Mutations in a minibinder against a Sphingomonas OmpA family protein

A tryptophan in a loop was the most distinctive residue of the site on the target, an OmpA family protein from Sphingomonas. Near it lay two arginines, a glycine-proline turn and the face of a helix. All structures and binding outcomes described here were computed, not measured.

Target sequence (possibly one domain of the protein): MLLAMLMLQLAAPEGVTMVFFDWGKTEISRDSEATLEKVVQDYRANRAPLLLTGHSDRSGPSGANLQSSRQRAQIVADYLASKGVPRSAMTIEGRGEEAPIIATEDGVREVQNRRVEIRRR

Starting binder, 93 residues: SKEERENRRFLRNFKKQLKENPKEFEEFVKEMKKRGQKNLDKLIAIAKKILEAEEDDLDVKSLGISEQDFVDLYMFVEDWEDFLDELRRRLLQ

The two are predicted to dock like this:
Amino acid sequence: MLLAMLMLQLAAPEGVTMVFFDWGKTEISRDSEATLEKVVQDYRANRAPLLLTGHSDRSGPSGANLQSSRQRAQIVADYLASKGVPRSAMTIEGRGEEAPIIATEDGVREVQNRRVEIRRR
Amino acid sequence: SKEERENRRFLRNFKKQLKENPKEFEEFVKEMKKRGQKNLDKLIAIAKKILEAEEDDLDVKSLGISEQDFVDLYMFVEDWEDFLDELRRRLLQ
Repeated sequence: MLLAMLMLQLAAPEGVTMVFFDWGKTEISRDSEATLEKVVQDYRANRAPLLLTGHSDRSGPSGANLQSSRQRAQIVADYLASKGVPRSAMTIEGRGEEAPIIATEDGVREVQNRRVEIRRR
Repeated sequence: SKEERENRRFLRNFKKQLKENPKEFEEFVKEMKKRGQKNLDKLIAIAKKILEAEEDDLDVKSLGISEQDFVDLYMFVEDWEDFLDELRRRLLQ
């Protein structure tokens, strides 16, 4: 799991940081904490506004996937705010299951699609 | 509506899982309590309603599940299914 998530981050489009969640969904993973620390340090250096986009896998109801993806982005925003990134510097959106990293059939669970992508705007 | 059909299928699947895995759900709840799962008592009460509901009453409106509670339930069930997968992986060792 850890190695696969690291490989996904290394393959991410330029300027995109990926944050994944541990089992339990209310906590950012310890591996993602290091990634978010870097996001905070970069923000301190450049003050660029951030776009946080939540994603889900294709399991479950599409409406709930949309709302939970937004909720994931909010969890990351709350974490960054606790570390000093102003909420006014962050825009939050949810994309539900529309943009998977790993293509799956409808109804398929994929933990690696359950993520938040962070971009400088 | 499509959303109503998707929600009903989700509830039906969760009810089936609860019926088939009662001891596993007890262990999952203990673990979520240790992790500080928000609104755990409410989520357990909703799970009990789902388990006890008749098929014709397995919908969000009949069970009195608010829109936000359904999102919370959905994320709770995601964790539950990940827990079950982890247990099954351990049993294959």

The binder's helix 1 met target P61 and S62, its helix 2 covered the tryptophan, target W23, and its helix 4 ran across the site. Each mutant was made from, and compared with, the working design, meaning the best so far. All mutations were in the binder.

The first mutant combined E6R, Q68M and D85E. Binder E6 had rested on target P61 and hydrogen-bonded to S62, binder Q68 had hydrogen-bonded to target Q71, and binder D85 had formed a salt bridge with target R109. Together the mutations were predicted to disfavor binding. The mutant could not be placed reliably on the target, and no single change could be blamed.

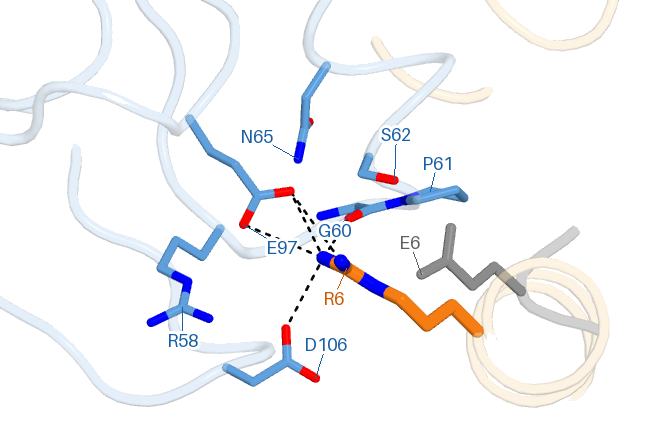
E6R near target P61 and S62, with the old side chain gray, the new one orange and target residues blue. These views use one predicted model apiece and draw its polar contacts as dashes; the text follows the consensus of the predictions, so the two can differ.

E6K, F10K and Q68E altered two of the same positions, along with binder F10, which had lain against target P61. This mutant was classed as strongly affinity-lowering in the prediction, and its placement was uncertain. Lysines probably made poor partners for the nonpolar proline ring, although the effects were not separated.

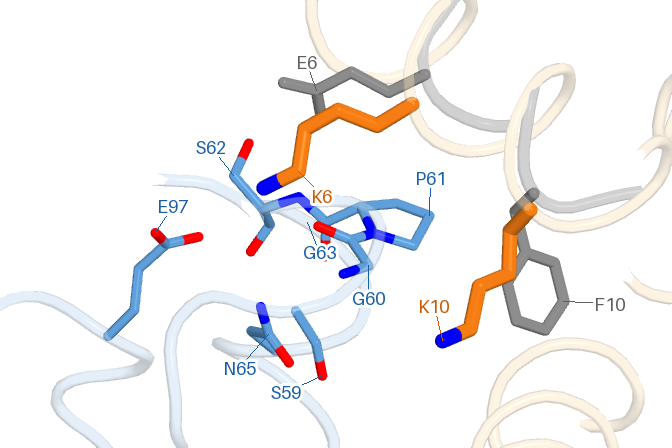
E6K and F10K near target P61 and S62, with the mutant laid onto the earlier design's pose.

E6R was next tested without other changes, replacing the glutamate that bonded to the side chain and backbone of target S62. The prediction suggested that it might well bind less tightly than the working design. Again no dependable binding mode emerged. A carboxylate can accept hydrogen bonds from the exposed backbone amides at the start of a helix, where S62 sat, and neither arginine nor lysine can, which may explain the loss.

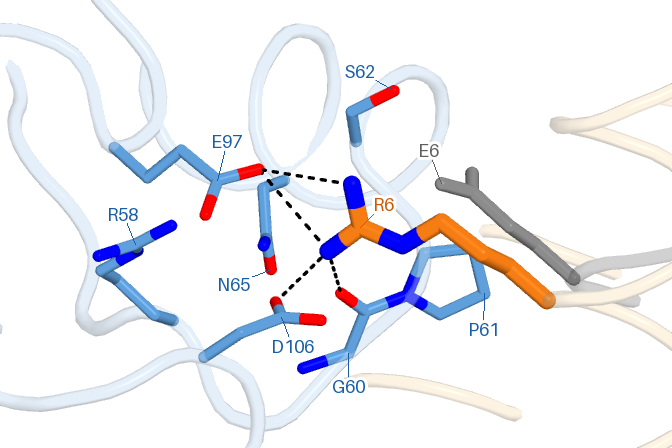
E6R beside target P61, S62 and N65.

M32L, V71Y and D72H came together. Binder M32 had covered target W23 and G24, binder V71 had sat against target Q67 and S68, and binder D72 had only grazed target Q71. In predicted binding, the set fell far short of the working design. Its position on the target was unresolved. A tyrosine may have been too large for the valine's place between two helices.

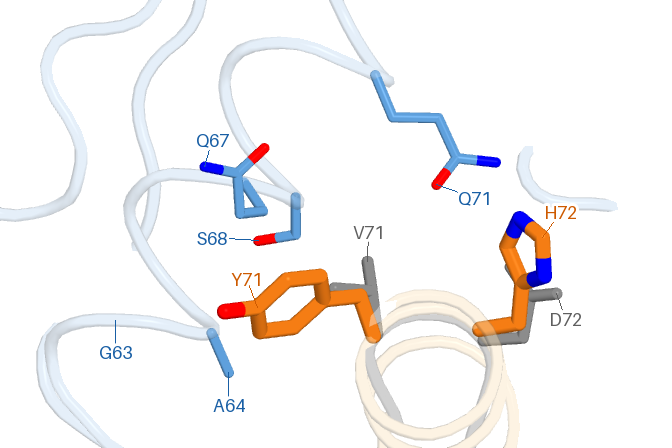
V71Y and D72H facing target Q67, S68 and Q71.

Another mutant carried Q37Y, Y74L and E78Q. Binder Q37, in a loop, had brushed target T26. Binder Y74 had spread over the target's turn and helix, hydrogen-bonding to S59 and N65, while binder E78 had paired with target R72 but lay close to the like-charged D57. With these mutations, predicted affinity improved, and the mutant became the working design. Binder Y37 now met target G24, binder L74 made a smaller contact with target A64 and N65, and binder Q78 hydrogen-bonded to target R72. Glutamine plausibly relieved the repulsion while keeping a link to the arginine, but its share of the gain was not isolated.

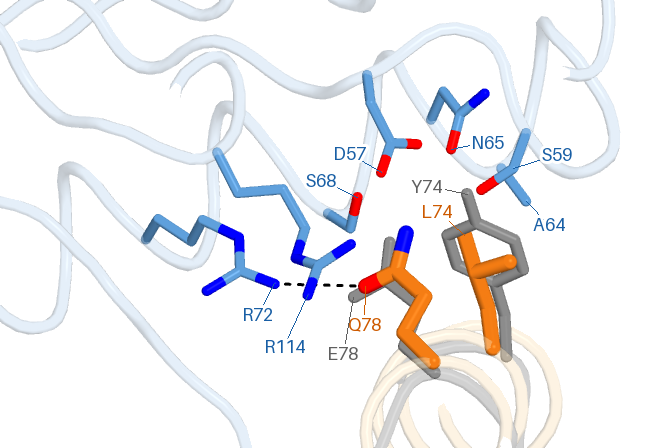
Y74L and E78Q among target D57, A64, N65 and R72.

D79Y, E81K and D82V replaced a cluster of acids in helix 4. Binder D79 had contacted target W23 and G24, binder E81 had paired with target R109, and binder D82 had touched target W23 and bridged to R109 and R114. The combination was predicted to disfavor binding strongly, and no trustworthy complex was obtained. Removing so much negative charge and adding a lysine probably suited the target's arginines poorly.

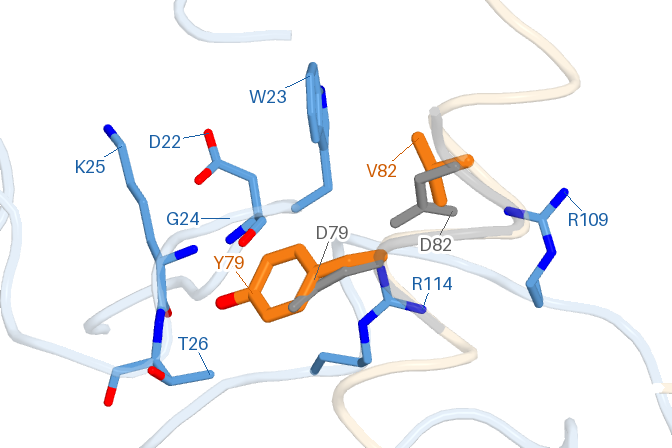
D82V and D79Y near target W23, G24, R109 and R114, with the mutant laid onto the earlier design's pose.

N7R, R9K and D72N were then introduced. Binder N7 had touched target P61, binder R9 had no lasting contact, and binder D72 had by now gained a hydrogen bond to target Q71. The prediction marked this mutant as affinity-enhancing, and all three mutations were carried forward. Contacts at these positions were essentially unchanged, but binder E3 newly engaged target G63 and A64, and binder Q78 reached target S59. The benefit may have come indirectly, through a better seating of the helices.

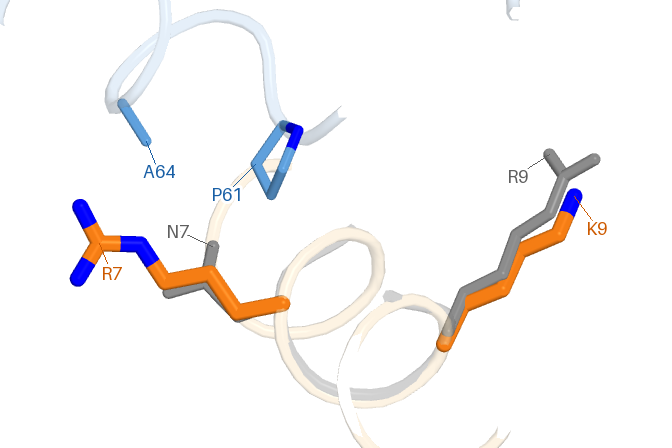
N7R and R9K with target P61 and A64.

D82A removed the carboxylate that bridged target R109 and R114. On its own, it was expected to bind less tightly than the working design. The alanine still touched target W23, but the salt bridges disappeared, as did hydrogen bonds from binder Q78 and E81. The aspartate's charge therefore seemed to matter beyond its packing on the tryptophan.

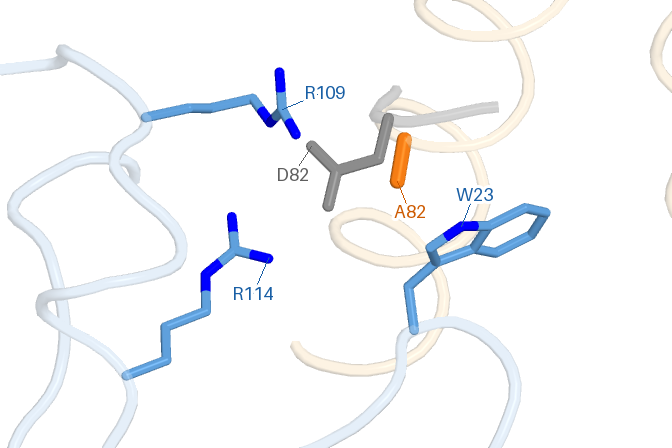
D82A beside target W23, R109 and R114.

E3N, E81W and D82Y replaced binder E3, which had bonded to the backbone of target G63 and A64, and binder E81 and D82, which had paired with the target's arginines. This set greatly underperformed the working design in predicted binding. Binder N3 lost contact, whereas binder W81 lay on target S59 and R109, and binder Y82 packed widely and bonded to target D57, E110 and V111. The broader aromatic contact apparently did not make up for the lost polar anchors.

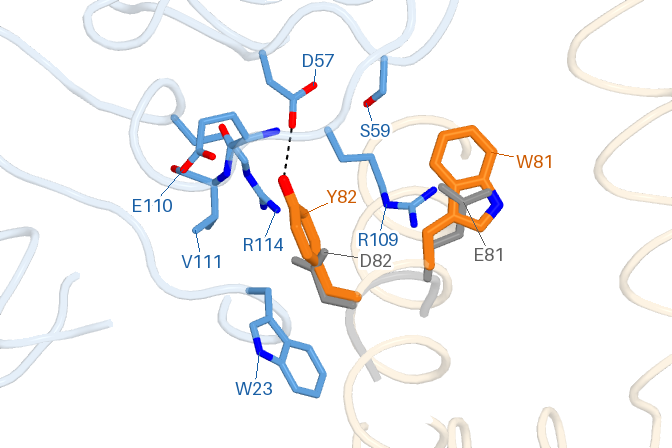
D82Y and E81W among target W23, D57, R109, V111 and R114.

V71T changed the valine lying against target Q67 and S68 to a polar residue of similar shape. Modelled affinity was compromised. The threonine kept the same neighbors, while small contacts were lost elsewhere. Its hydroxyl may have been partly buried without a partner, which, with the earlier tyrosine mutant, suggested a preference for a compact nonpolar side chain.

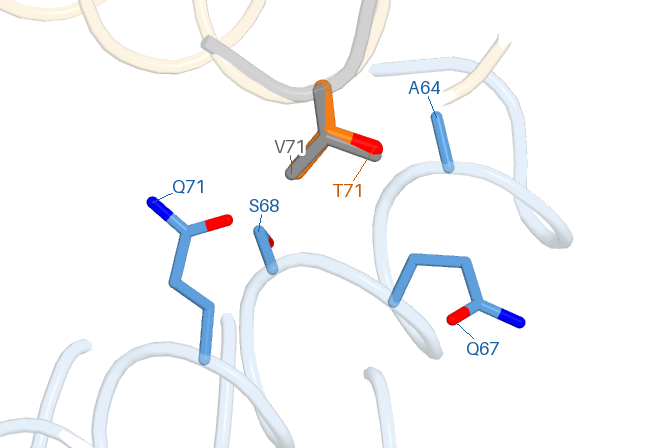
V71T against target Q67 and S68.

E67R, L74F and F83L were combined. Binder E67 had scarcely reached target Q67, binder L74 had packed against target A64 and N65, and binder F83 against target W23. The mutations were predicted to weaken binding. Binder R67 remained peripheral, L83 kept the tryptophan contact, and F74 spread onto the target's turn, but binder E3 and Q78 lost some of their bonds. The larger ring may have displaced them, though it was not tested alone.

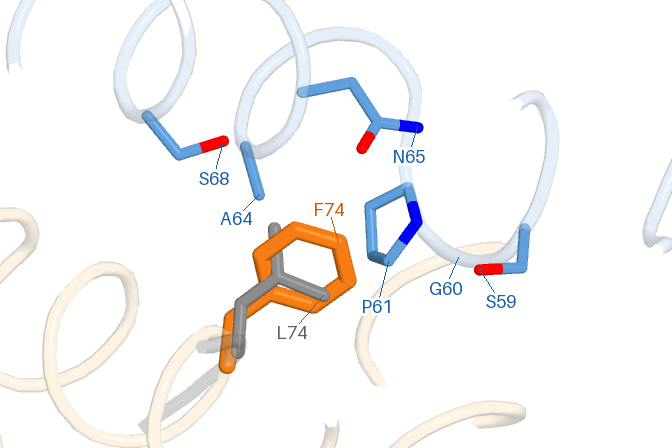
L74F over target G60, P61, A64, N65 and S68.

E3P replaced the glutamate that bonded to the backbone of target G63 and A64. The mutant was computed to be affinity-lowering. Proline made no lasting contact, and binder E6 also lost its bond to the side chain of target S62. Like E6, the glutamate probably helped to cap the start of the target helix.

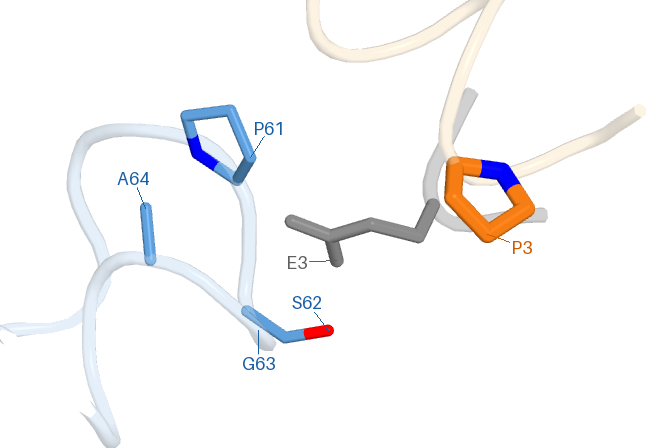
E3P near target S62, G63 and A64.

R7Y, E81S and D82N altered binder R7, which had rested on target P61, and the acids paired with target R109 and R114. Taken together, they were expected to bind much less tightly than the working design. Binder Y7 still met target P61, binder S81 touched target R109 and binder N82 hydrogen-bonded to it, but their salt bridges were gone and binder E3 lost its backbone bonds. Consistent with D82A, a neutral amide seemed an inadequate substitute for aspartate.

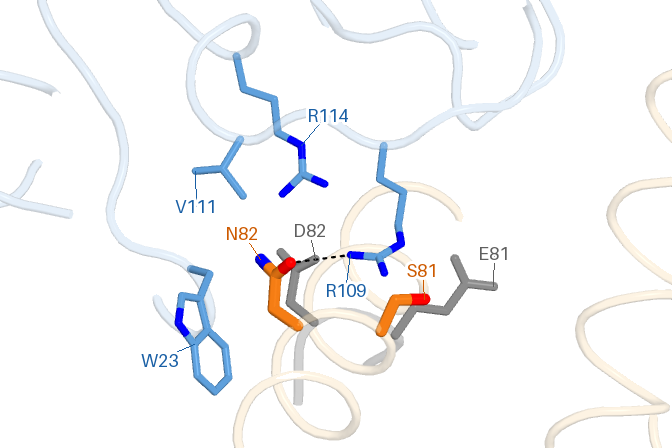
D82N and E81S beside target W23, R109 and R114.

E67P, F83Y and D85E changed the marginal binder E67, the binder ring against target W23, and the outer binder acid paired with target R109. The set roughly matched the working design in predicted binding and was not adopted. Binder P67 made no contact, while Y83 and E85 preserved their predecessors' interactions, as might be expected of conservative replacements.

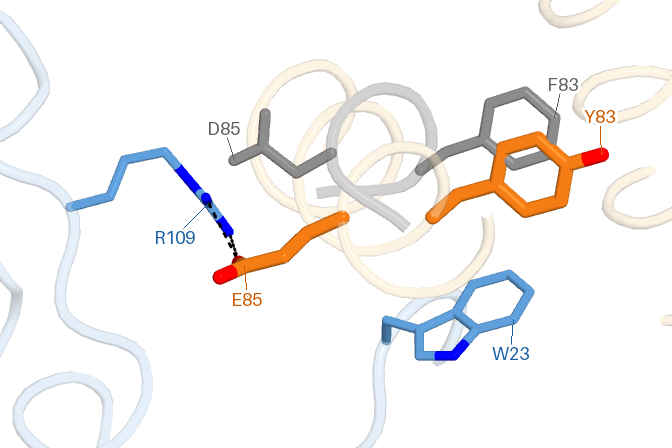
F83Y and D85E with target W23 and R109.

F70L, D82E and F83N came next. Binder F70 had covered target P61 and A64, binder D82 had bridged both target arginines, and binder F83 had packed against target W23. Predicted affinity was severely compromised. Binder L70 no longer held the target, binder E82 paired with target R114 but not R109, and binder N83 hydrogen-bonded to target W23. Both the loss of aromatic packing and the longer acid could have contributed.

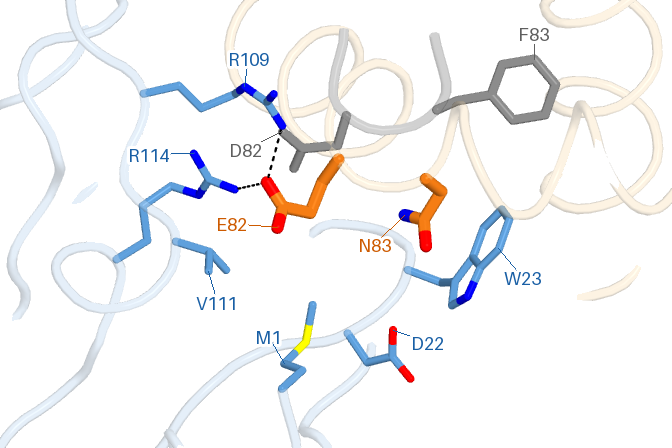
D82E and F83N near target W23, R109, V111 and R114.

D85Y replaced the outer aspartate paired with target R109. It was predicted to have a roughly neutral influence on binding, and the working design was retained. The tyrosine only skimmed the arginine. This salt bridge thus appeared dispensable, perhaps because binder D82 already served the same residue.

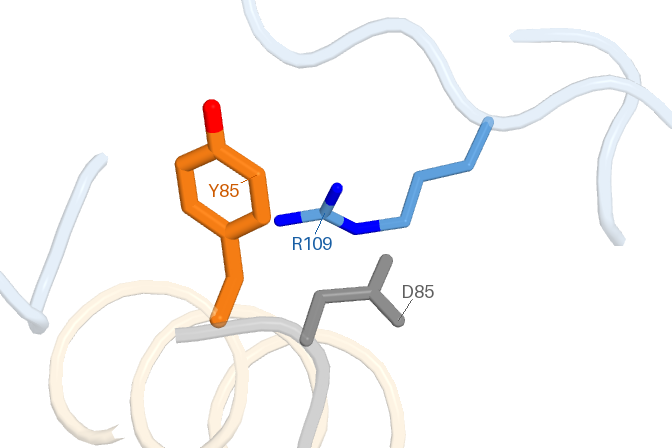
D85Y beside target R109.

E81G removed a side chain that had packed against target R109 and formed a salt bridge with it. The mutant was predicted to be strongly affinity-enhancing and became the working design. Glycine kept only the backbone hydrogen bond to R109. The contacts did not explain the gain, although less crowding among the binder's acids, or a closer approach of its backbone, was possible. Earlier mutants at this position had all also lost binder D82.

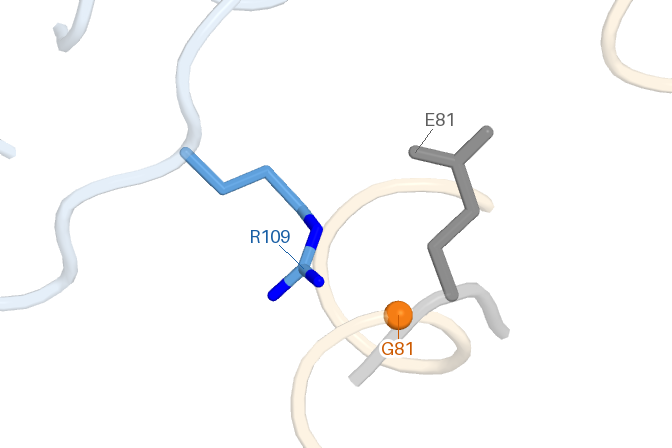
E81G beside target R109.

E3D, L74Y and E86A shortened the glutamate bonded to target G63 and A64, replaced the leucine on target A64, and trimmed a glutamate at the fringe of target W23. The prediction indicated looser binding than for the working design. Binder Y74 bonded to target S59, G60 and N65, and binder A86 touched target W23, but binder D3 lost the backbone bonds. Aspartate may have been too short, and the tyrosine's added contacts evidently brought no net gain.

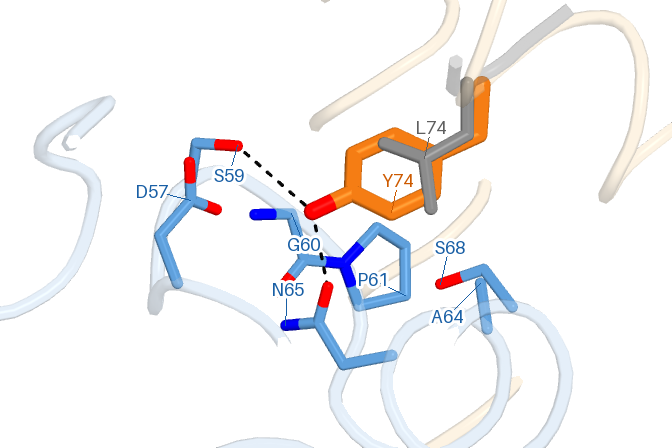
L74Y among target S59, G60, P61, A64 and N65.

The best design overall was the E81G mutant, which also carried N7R, R9K, Q37Y, D72N, Y74L and E78Q. Its interface was modelled with confidence, and its predicted binding was far better than that of the starting binder.

Final sequence: SKEERERRKFLRNFKKQLKENPKEFEEFVKEMKKRGYKNLDKLIAIAKKILEAEEDDLDVKSLGISEQDFVNLLMFVQDWGDFLDELRRRLLQ

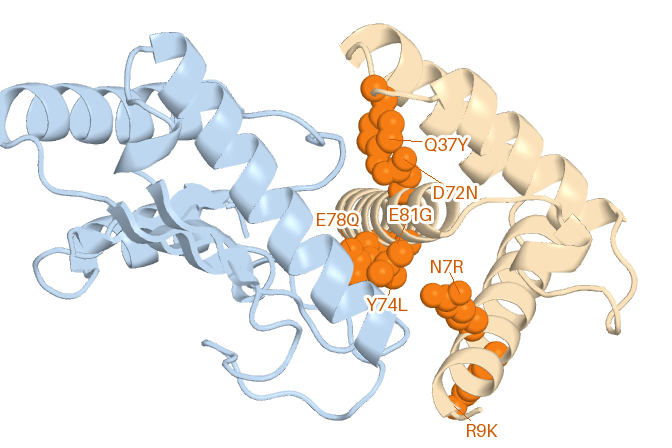
The final complex, with the target pale blue, the binder pale orange and side chains that differ from the start shown as orange spheres.

The predictions favored glutamates at binder positions 3 and 6, facing the start of the target helix, and an aspartate at binder 82 between target R109 and R114. Single mutations supported each, along with valine at binder 71 and glycine at binder 81. Evidence from combined mutations pointed less firmly to phenylalanines at binder 10 and 70 over target P61, leucine at binder 74, and a neutral glutamine at binder 78 between target D57 and R72. Target W23 remained covered by binder M32 and an aromatic ring at binder 83, while binder 85 was tolerant. The predictions argued against positive charge at binder 6, a polar residue at binder 71, replacing binder D82, and adding large rings at binder 74 or 82 merely to enlarge the contact area.